User: I have a minibinder against a nucleotidyltransferase from Bacteroidales.

Target: MDRYQIIRIIHDYMSRKPVLKAWIFGSFARGEEKAQSDIDILFVPDFEHGSFTLLTHGGMYEDLKQLLGREVDLVVDGSLRPYAQESVERDKILVYERAS

Starting binder: QIFINVSIKEKEKPLSGQFKNKSEVKEIIKGLPVKAKSEEDFILAEIYNVEILLKHKDKLKPSFYNFLELYLKVLEEKLKKLQ

Co-folded model of the target and the binder:
């Protein structure tokens, strides 16, 4: 599975979830991934108008792991410490944004 | 509004992957409420569930723990708006 296919899968999946925006980051975004590297995903949940819950997060983790065939690190935007967030902001690549 | 009745089995699968060791998942989630009849009851149940999970920091994936801390604040703000 190549990088384009992974980005496409994440985009289509997130479009069906209570999510406003999603990115990949880390080694996968930089093109430095190894064969079994985790896929680092950052996203913005729709807490206001969506039905994003505890079980939504868990379900998304399991779904993405199954769809991508590898471990994922599923990170909610705003949950990281400031300097960790800075590193993510440098590397991140937008893969989904809700229309309008 | 979504007021979801979920069984313990329906909670176990999506939450188990967030634990470093799955052997303790069933016992921890057994105490989590599965029913809510109103938006306020759902928010209170979610807060209770999140607070229980936060007590198990060393057993959780770091990204999930960080989500729980953020989510608790979101839930508390939602509750404040209802009251």
């Amino acid at each position: 599975m190549d990088r384009y296919q992974i980005i496409r899968i994440i985009h289509d999946y997130m479009s069906r979830k209570p999510v406003l925006k999603a990115w990949i980051f880390g080694s996968f975004a930089r093109g430095e991934e190894k064969a079994q590297s985790d896929i680092d995903i950052l996203f913005v949940p729709d807490f206001e108008h969506g039905s994003f819950t505890l079980l939504t997060h868990g379900g998304m983790y399991e779904d993405l792991k199954q769809l991508l065939g590898r471990e994922v690190d599923l990170v909610v935007d705003g949950s990281l410490r400031p300097y960790a967030q800075e590193s993510v902001e440098r590397d991140k690549i937008l893969v989904y944004e809700r229309a309008s | 509004q979504i007021f979801i009745n979920v069984s313990i089995k329906e909670k176990e699968k999506p939450l188990s992957g967030q634990f470093k060791n799955k052997s303790e998942v069933k016992e921890i989630i057994k105490g989590l409420p599965v029913k809510a009849k109103s938006e306020e009851d759902f928010i209170l149940a979610e807060i209770y569930n999140v607070e229980i999970l936060l007590k198990h920091k060393d057993k959780l994936k770091p990204s999930f723990y960080n989500f729980l801390e953020l989510y608790l604040k979101v839930l508390e703000e939602k509750l404040k708006k209802l009251q």

How does it sit?

Reply: The binder's fourth helix lays Phe64, Phe67, Leu70, Tyr71 and Val74 across a largely hydrophobic target patch that includes Phe47, Phe52, Leu54 and Val76. Its first helix runs along the target helix bearing Leu55, Tyr61 and Glu62. All structures and effects here come from a prediction model, so real binding may differ.

User: Taking that as the baseline, what does S63Y do? Binder Ser63 hydrogen-bonds to target Asp73.

Reply: Predicted affinity is essentially unchanged, so the baseline stays. Tyrosine rests against target His57, Asp73 and Leu74, perhaps making up in packing for the lost hydrogen bond.

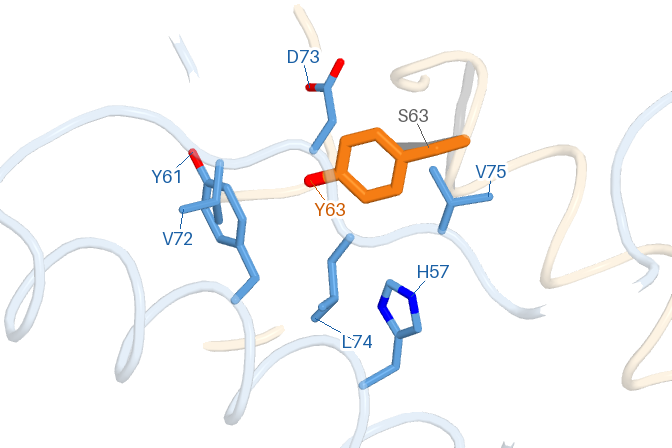
S63Y near target His57, Asp73 and Leu74, with the old side chain gray, the new one orange and target residues blue. Here and below, any dashes link polar atoms that lie close in one sampled model; the text follows the consensus of the predictions, so the two can differ.

User: What about L15F+Y71E? Binder Leu15 touches target Leu54 and Leu55, while Tyr71 lies against target Phe47, Thr53 and Leu54.

Reply: This variant is predicted to bind far more weakly. Phe15 keeps both contacts, but Glu71 only grazes target Phe47 and Phe52. Putting a charge in place of a ring on a hydrophobic surface is the likelier cause.

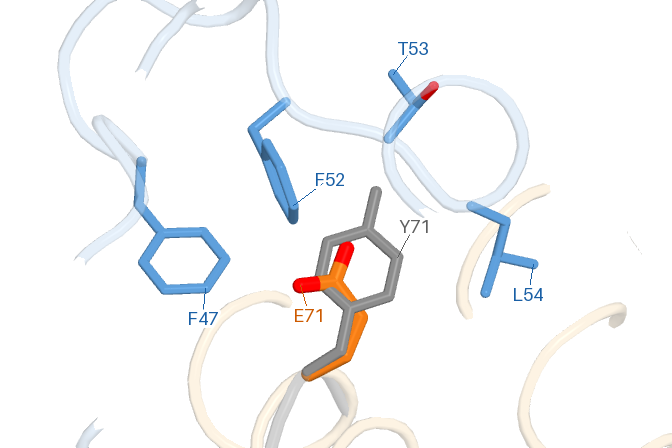
Y71E with target Phe47, Phe52, Thr53 and Leu54.

User: And E46Y+Y71V? Besides replacing Tyr71, it changes binder Glu46, which hydrogen-bonds to the backbone of target Leu54.

Reply: The pair is expected to reduce affinity sharply. Tyr46 contacts target Leu54 without that bond, and Val71, probably too short, makes no lasting contact. Either loss could matter.

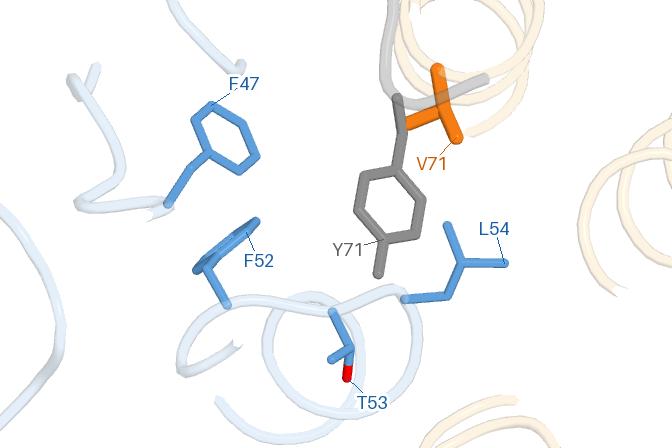
Y71V with target Phe47, Thr53 and Leu54.

User: K61E+Y71I pairs another Tyr71 substitution with one at binder Lys61, which touches target Tyr61 and forms a salt bridge with target Glu71. What happens?

Reply: It is predicted to destabilize the complex greatly. Binder Glu61 loses both contacts, plausibly repelled by the target's glutamate. Ile71 reaches target Phe47 and Thr53 but misses Leu54.

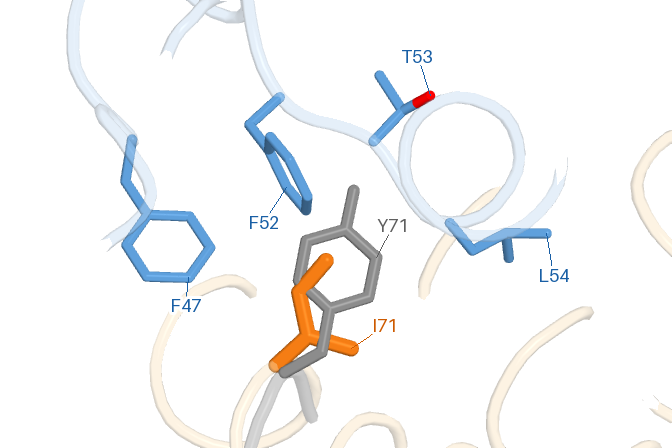
Y71I beside target Phe47, Thr53 and Leu54.

User: How does L15E+Y71L fare, replacing two binder residues that touch target Leu54?

Reply: Much weaker binding is predicted. Leu71 still meets target Phe47 and Leu54, but Glu15 leaves the target's leucines and the binder shifts, losing contacts at Val6, Lys11 and Pro14. A carboxylate probably suits that nonpolar surface poorly, though the smaller residue at 71 may contribute.

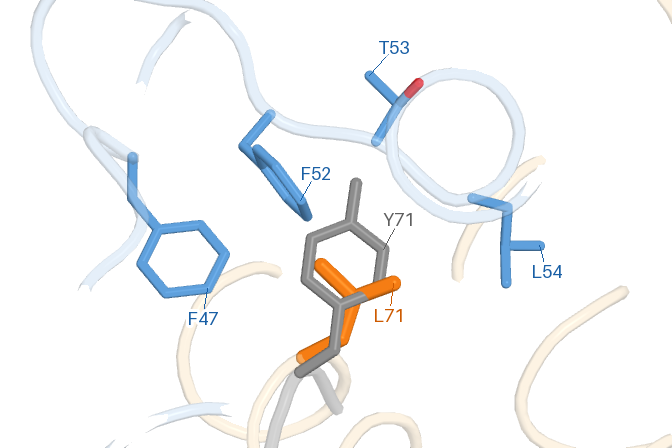
Y71L among target Phe47, Thr53 and Leu54.

User: What of P14A? Binder Pro14, in the first helix, sits against target Gly58.

Reply: This substitution is expected to enhance affinity, and it joins the baseline. Ala14 touches target Leu55, and binder Phe67 gains contact with target Leu54. Alanine favors helices and restores the backbone NH that proline lacks, which may help this helix settle.

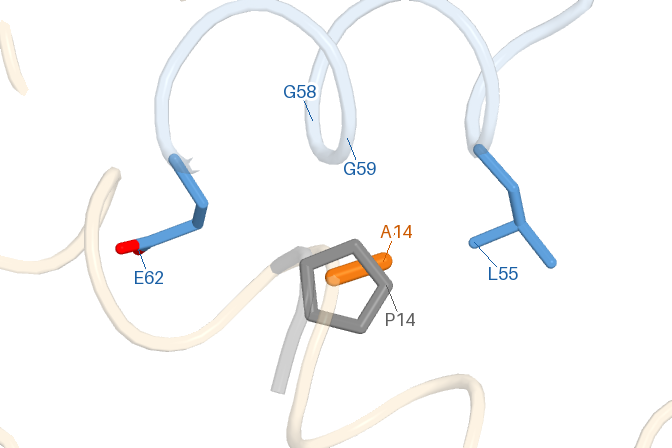
P14A near target Leu55 and Gly58.

User: With Ala14 in place, what does G17Y+N66S do? Binder Gly17 makes a backbone hydrogen bond to target Glu62, and Asn66 touches target Ser79.

Reply: The variant is predicted to bind much more weakly. Ser66 keeps its partner, while Tyr17 lies against target Glu62 and Lys65 without the hydrogen bond. Binder Ala14 and Leu15 both lose target Leu55, suggesting that the ring displaces the helix.

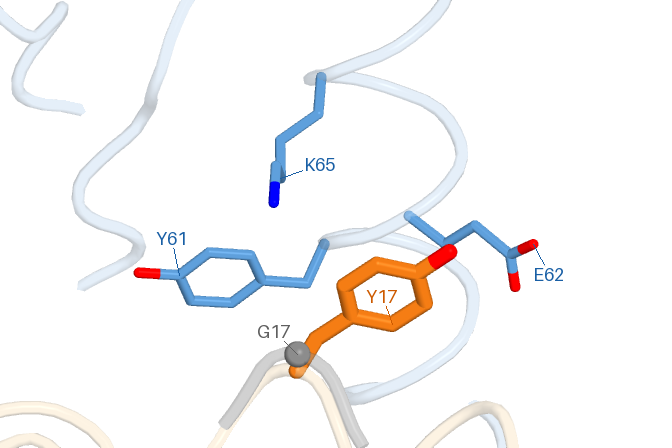
G17Y with target Tyr61, Glu62 and Lys65.

User: And L15A+F67V? Binder Leu15 covers target Leu54 and Leu55, and Phe67 touches target Phe52, Leu54, His57 and Val76.

Reply: Together they are expected to reduce affinity greatly. Ala15 has no stable contact, and Val67 loses target Leu54, as do binder Leu53 and Phe64. New polar contacts with target Glu62 and Asp63 apparently cannot replace the hydrophobic packing.

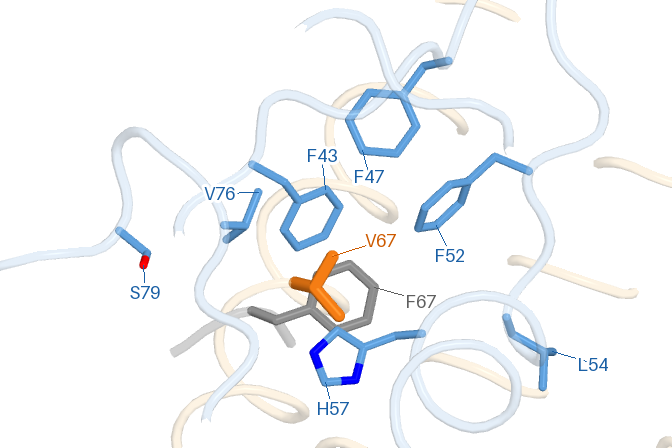
F67V amid target Phe52, Leu54, His57 and Val76.

User: What about K13D+K78F? Binder Lys13 brushes target Glu62, and Lys78 leans on target Phe47 and hydrogen-bonds to its backbone.

Reply: No real change in affinity is expected, and neither is kept. Asp13 remains marginal, while Phe78 keeps the packing without the hydrogen bond. That bond seems dispensable, at least with a ring in its place.

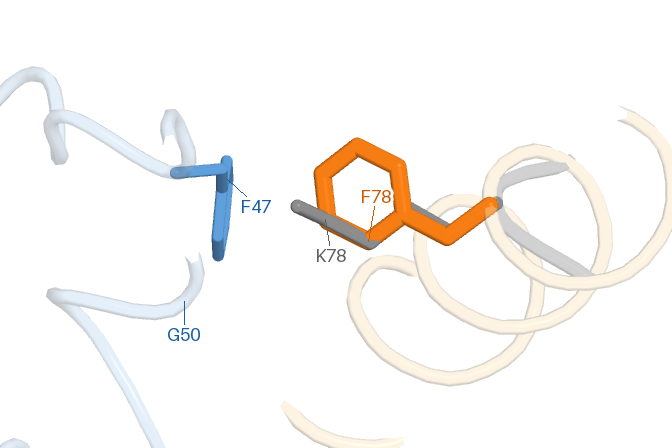
K78F near target Phe47 and Gly50.

User: How about G17A+L70W? Gly17 has its bond to target Glu62, and binder Leu70 nestles among target Phe47, Val76, Gly78 and Ser79.

Reply: The complex is predicted to be strongly destabilized. Trp70 keeps those neighbors and adds target Pro45, while Ala17 trades the hydrogen bond for contact with target Tyr61. Binder Phe67 also loses target Leu54. Crowding at either position could be responsible.

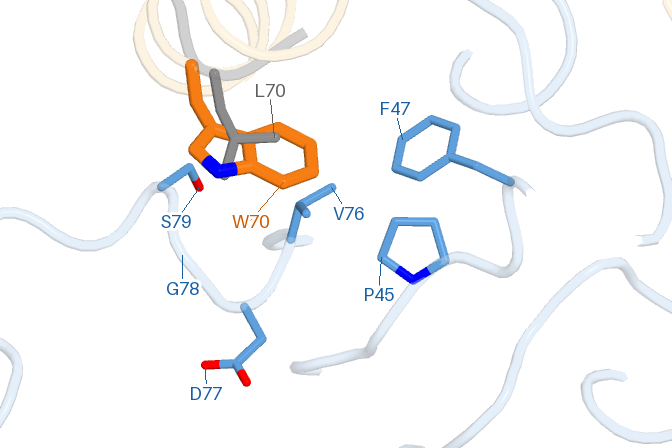
L70W with target Pro45, Phe47, Val76, Gly78 and Ser79.

User: What does I4M do? Binder Ile4 is in a loop, with no consistent target contact.

Reply: It is predicted to bind about as tightly, and the baseline stands. Methionine also stays off the target, which probably explains the lack of effect.

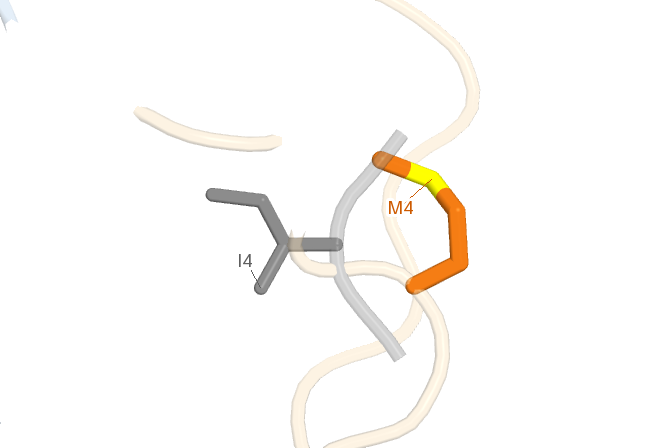
I4M, with no target residue close enough to draw.

User: And L15Y, at the binder leucine touching target Leu54 and Leu55?

Reply: Predicted binding holds level, so Leu15 stays. Tyrosine keeps target Leu54 but gives up Leu55. This tolerance for a ring hints that Y71E was the costlier half of L15F+Y71E.

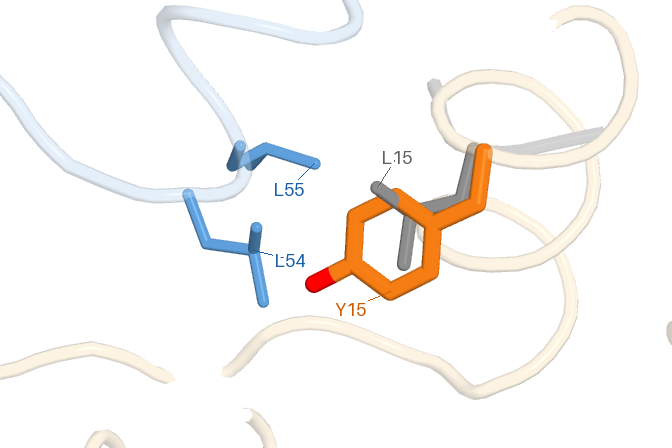
L15Y beside target Leu54 and Leu55.

User: What happens with Y71E+V74N? Binder Tyr71 and Val74 both press on target Phe47, with Tyr71 also reaching target Thr53 and Leu54.

Reply: A large reduction in affinity is expected. Both new side chains only skim target Phe47, and binder Leu70 loses its hold on target Phe47 and Val76. Polar groups probably cover this hydrophobic patch poorly.

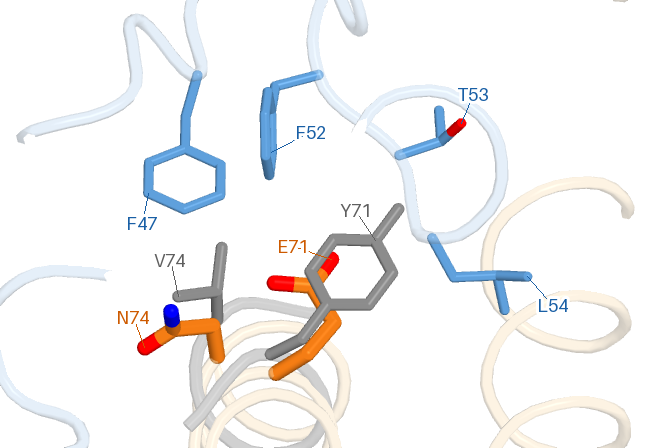
Y71E+V74N with target Phe47, Phe52, Thr53 and Leu54.

User: How does K11Y+E51K fare? Binder Lys11 rests on target Leu55, and Glu51 has no regular target partner.

Reply: This variant is predicted to bind more tightly and becomes the baseline. Tyr11 only brushes target Leu54 and Leu55, and Lys51 stays off the target. The contacts don't explain the gain, and neither substitution can be credited alone.

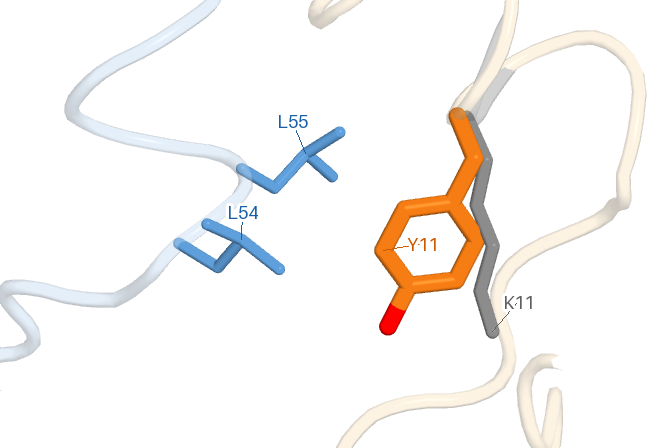
K11Y near target Leu54 and Leu55.

User: From there, what about A14I+G17K? Binder Ala14 now touches target Leu55 and Gly58, and Gly17 still bonds to target Glu62.

Reply: These are expected to reduce affinity. Ile14 keeps both contacts, and Lys17 exchanges the backbone bond for a salt bridge with target Glu62 and contact with target Tyr61. Larger side chains may fit poorly where the two helices approach closely.

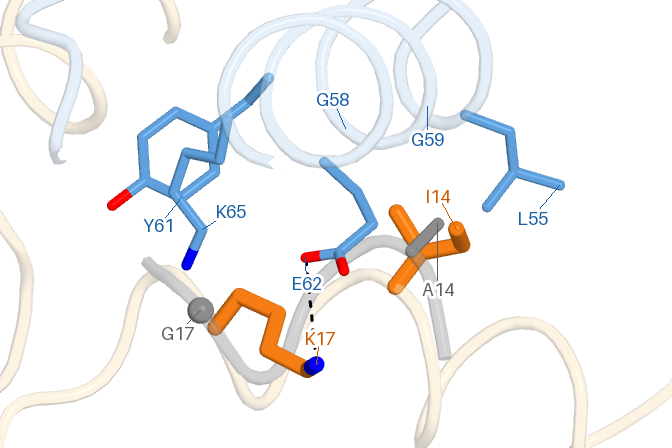
A14I+G17K with target Leu55, Gly58, Tyr61 and Glu62.

User: And Q18I+K61L? Binder Gln18 and Lys61 both touch target Tyr61. Lys61 also pairs with target Glu71 and hydrogen-bonds to the backbone of target Val72.

Reply: The pair is predicted to destabilize the complex. Both replacements still meet target Tyr61, but leucine cannot make lysine's polar bonds, which likely accounts for some of the loss. Binder Leu15 also slips off target Leu54.

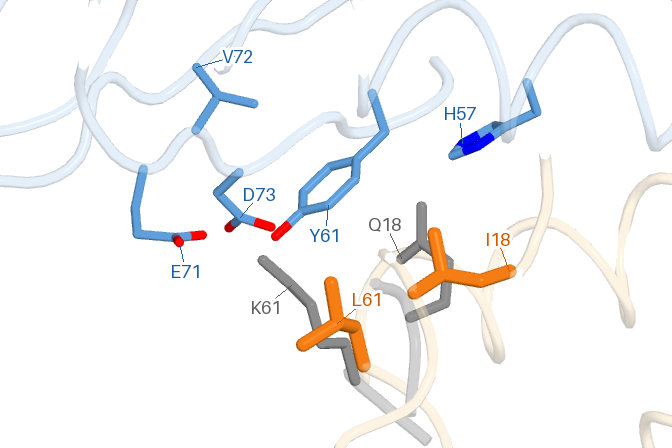
Q18I+K61L with target Tyr61, Glu71 and Val72.

User: Which design comes out best overall?

Reply: The one carrying K11Y+P14A+E51K, which is predicted to bind far more tightly than the starting design, with a confidently modelled interface.

Its sequence: QIFINVSIKEYEKALSGQFKNKSEVKEIIKGLPVKAKSEEDFILAEIYNVKILLKHKDKLKPSFYNFLELYLKVLEEKLKKLQ

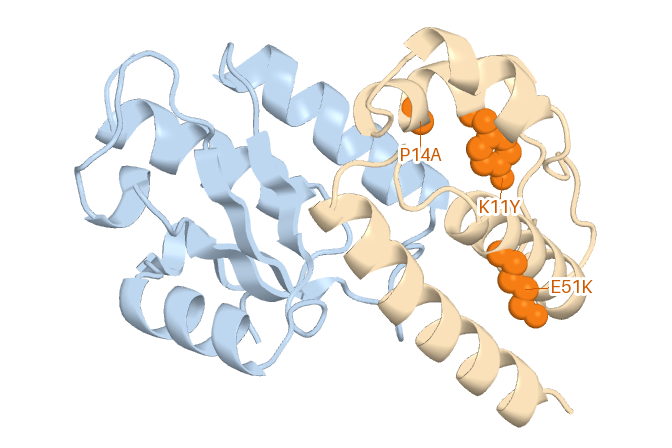
The final complex, with the target pale blue, the binder pale orange and side chains that differ from the start as orange spheres.

User: So what does this target want from a binder?

Reply: The predictions favor hydrophobic coverage of target Phe47, Phe52, Leu54 and Val76 by binder Phe64, Phe67, Leu70, Tyr71 and Val74. Tyrosine looks best at 71, since every variant replacing it is predicted to bind far more weakly, though each carries a second substitution.

In the binder's first helix, they favor alanine over proline at 14, leucine or tyrosine at 15, and glycine at 17, whose backbone bonds to target Glu62. Binder Lys61 suits the target's Glu71 and Val72 backbone. Tyr11 and Lys51 are supported only as a pair, while binder positions 4, 13, 63 and 78 tolerate the changes tried.

Judging mostly from paired substitutions, the predictions argue against polar or smaller residues on the hydrophobic patch, tryptophan at binder position 70, larger residues at 17, and removing the positive charge at 61.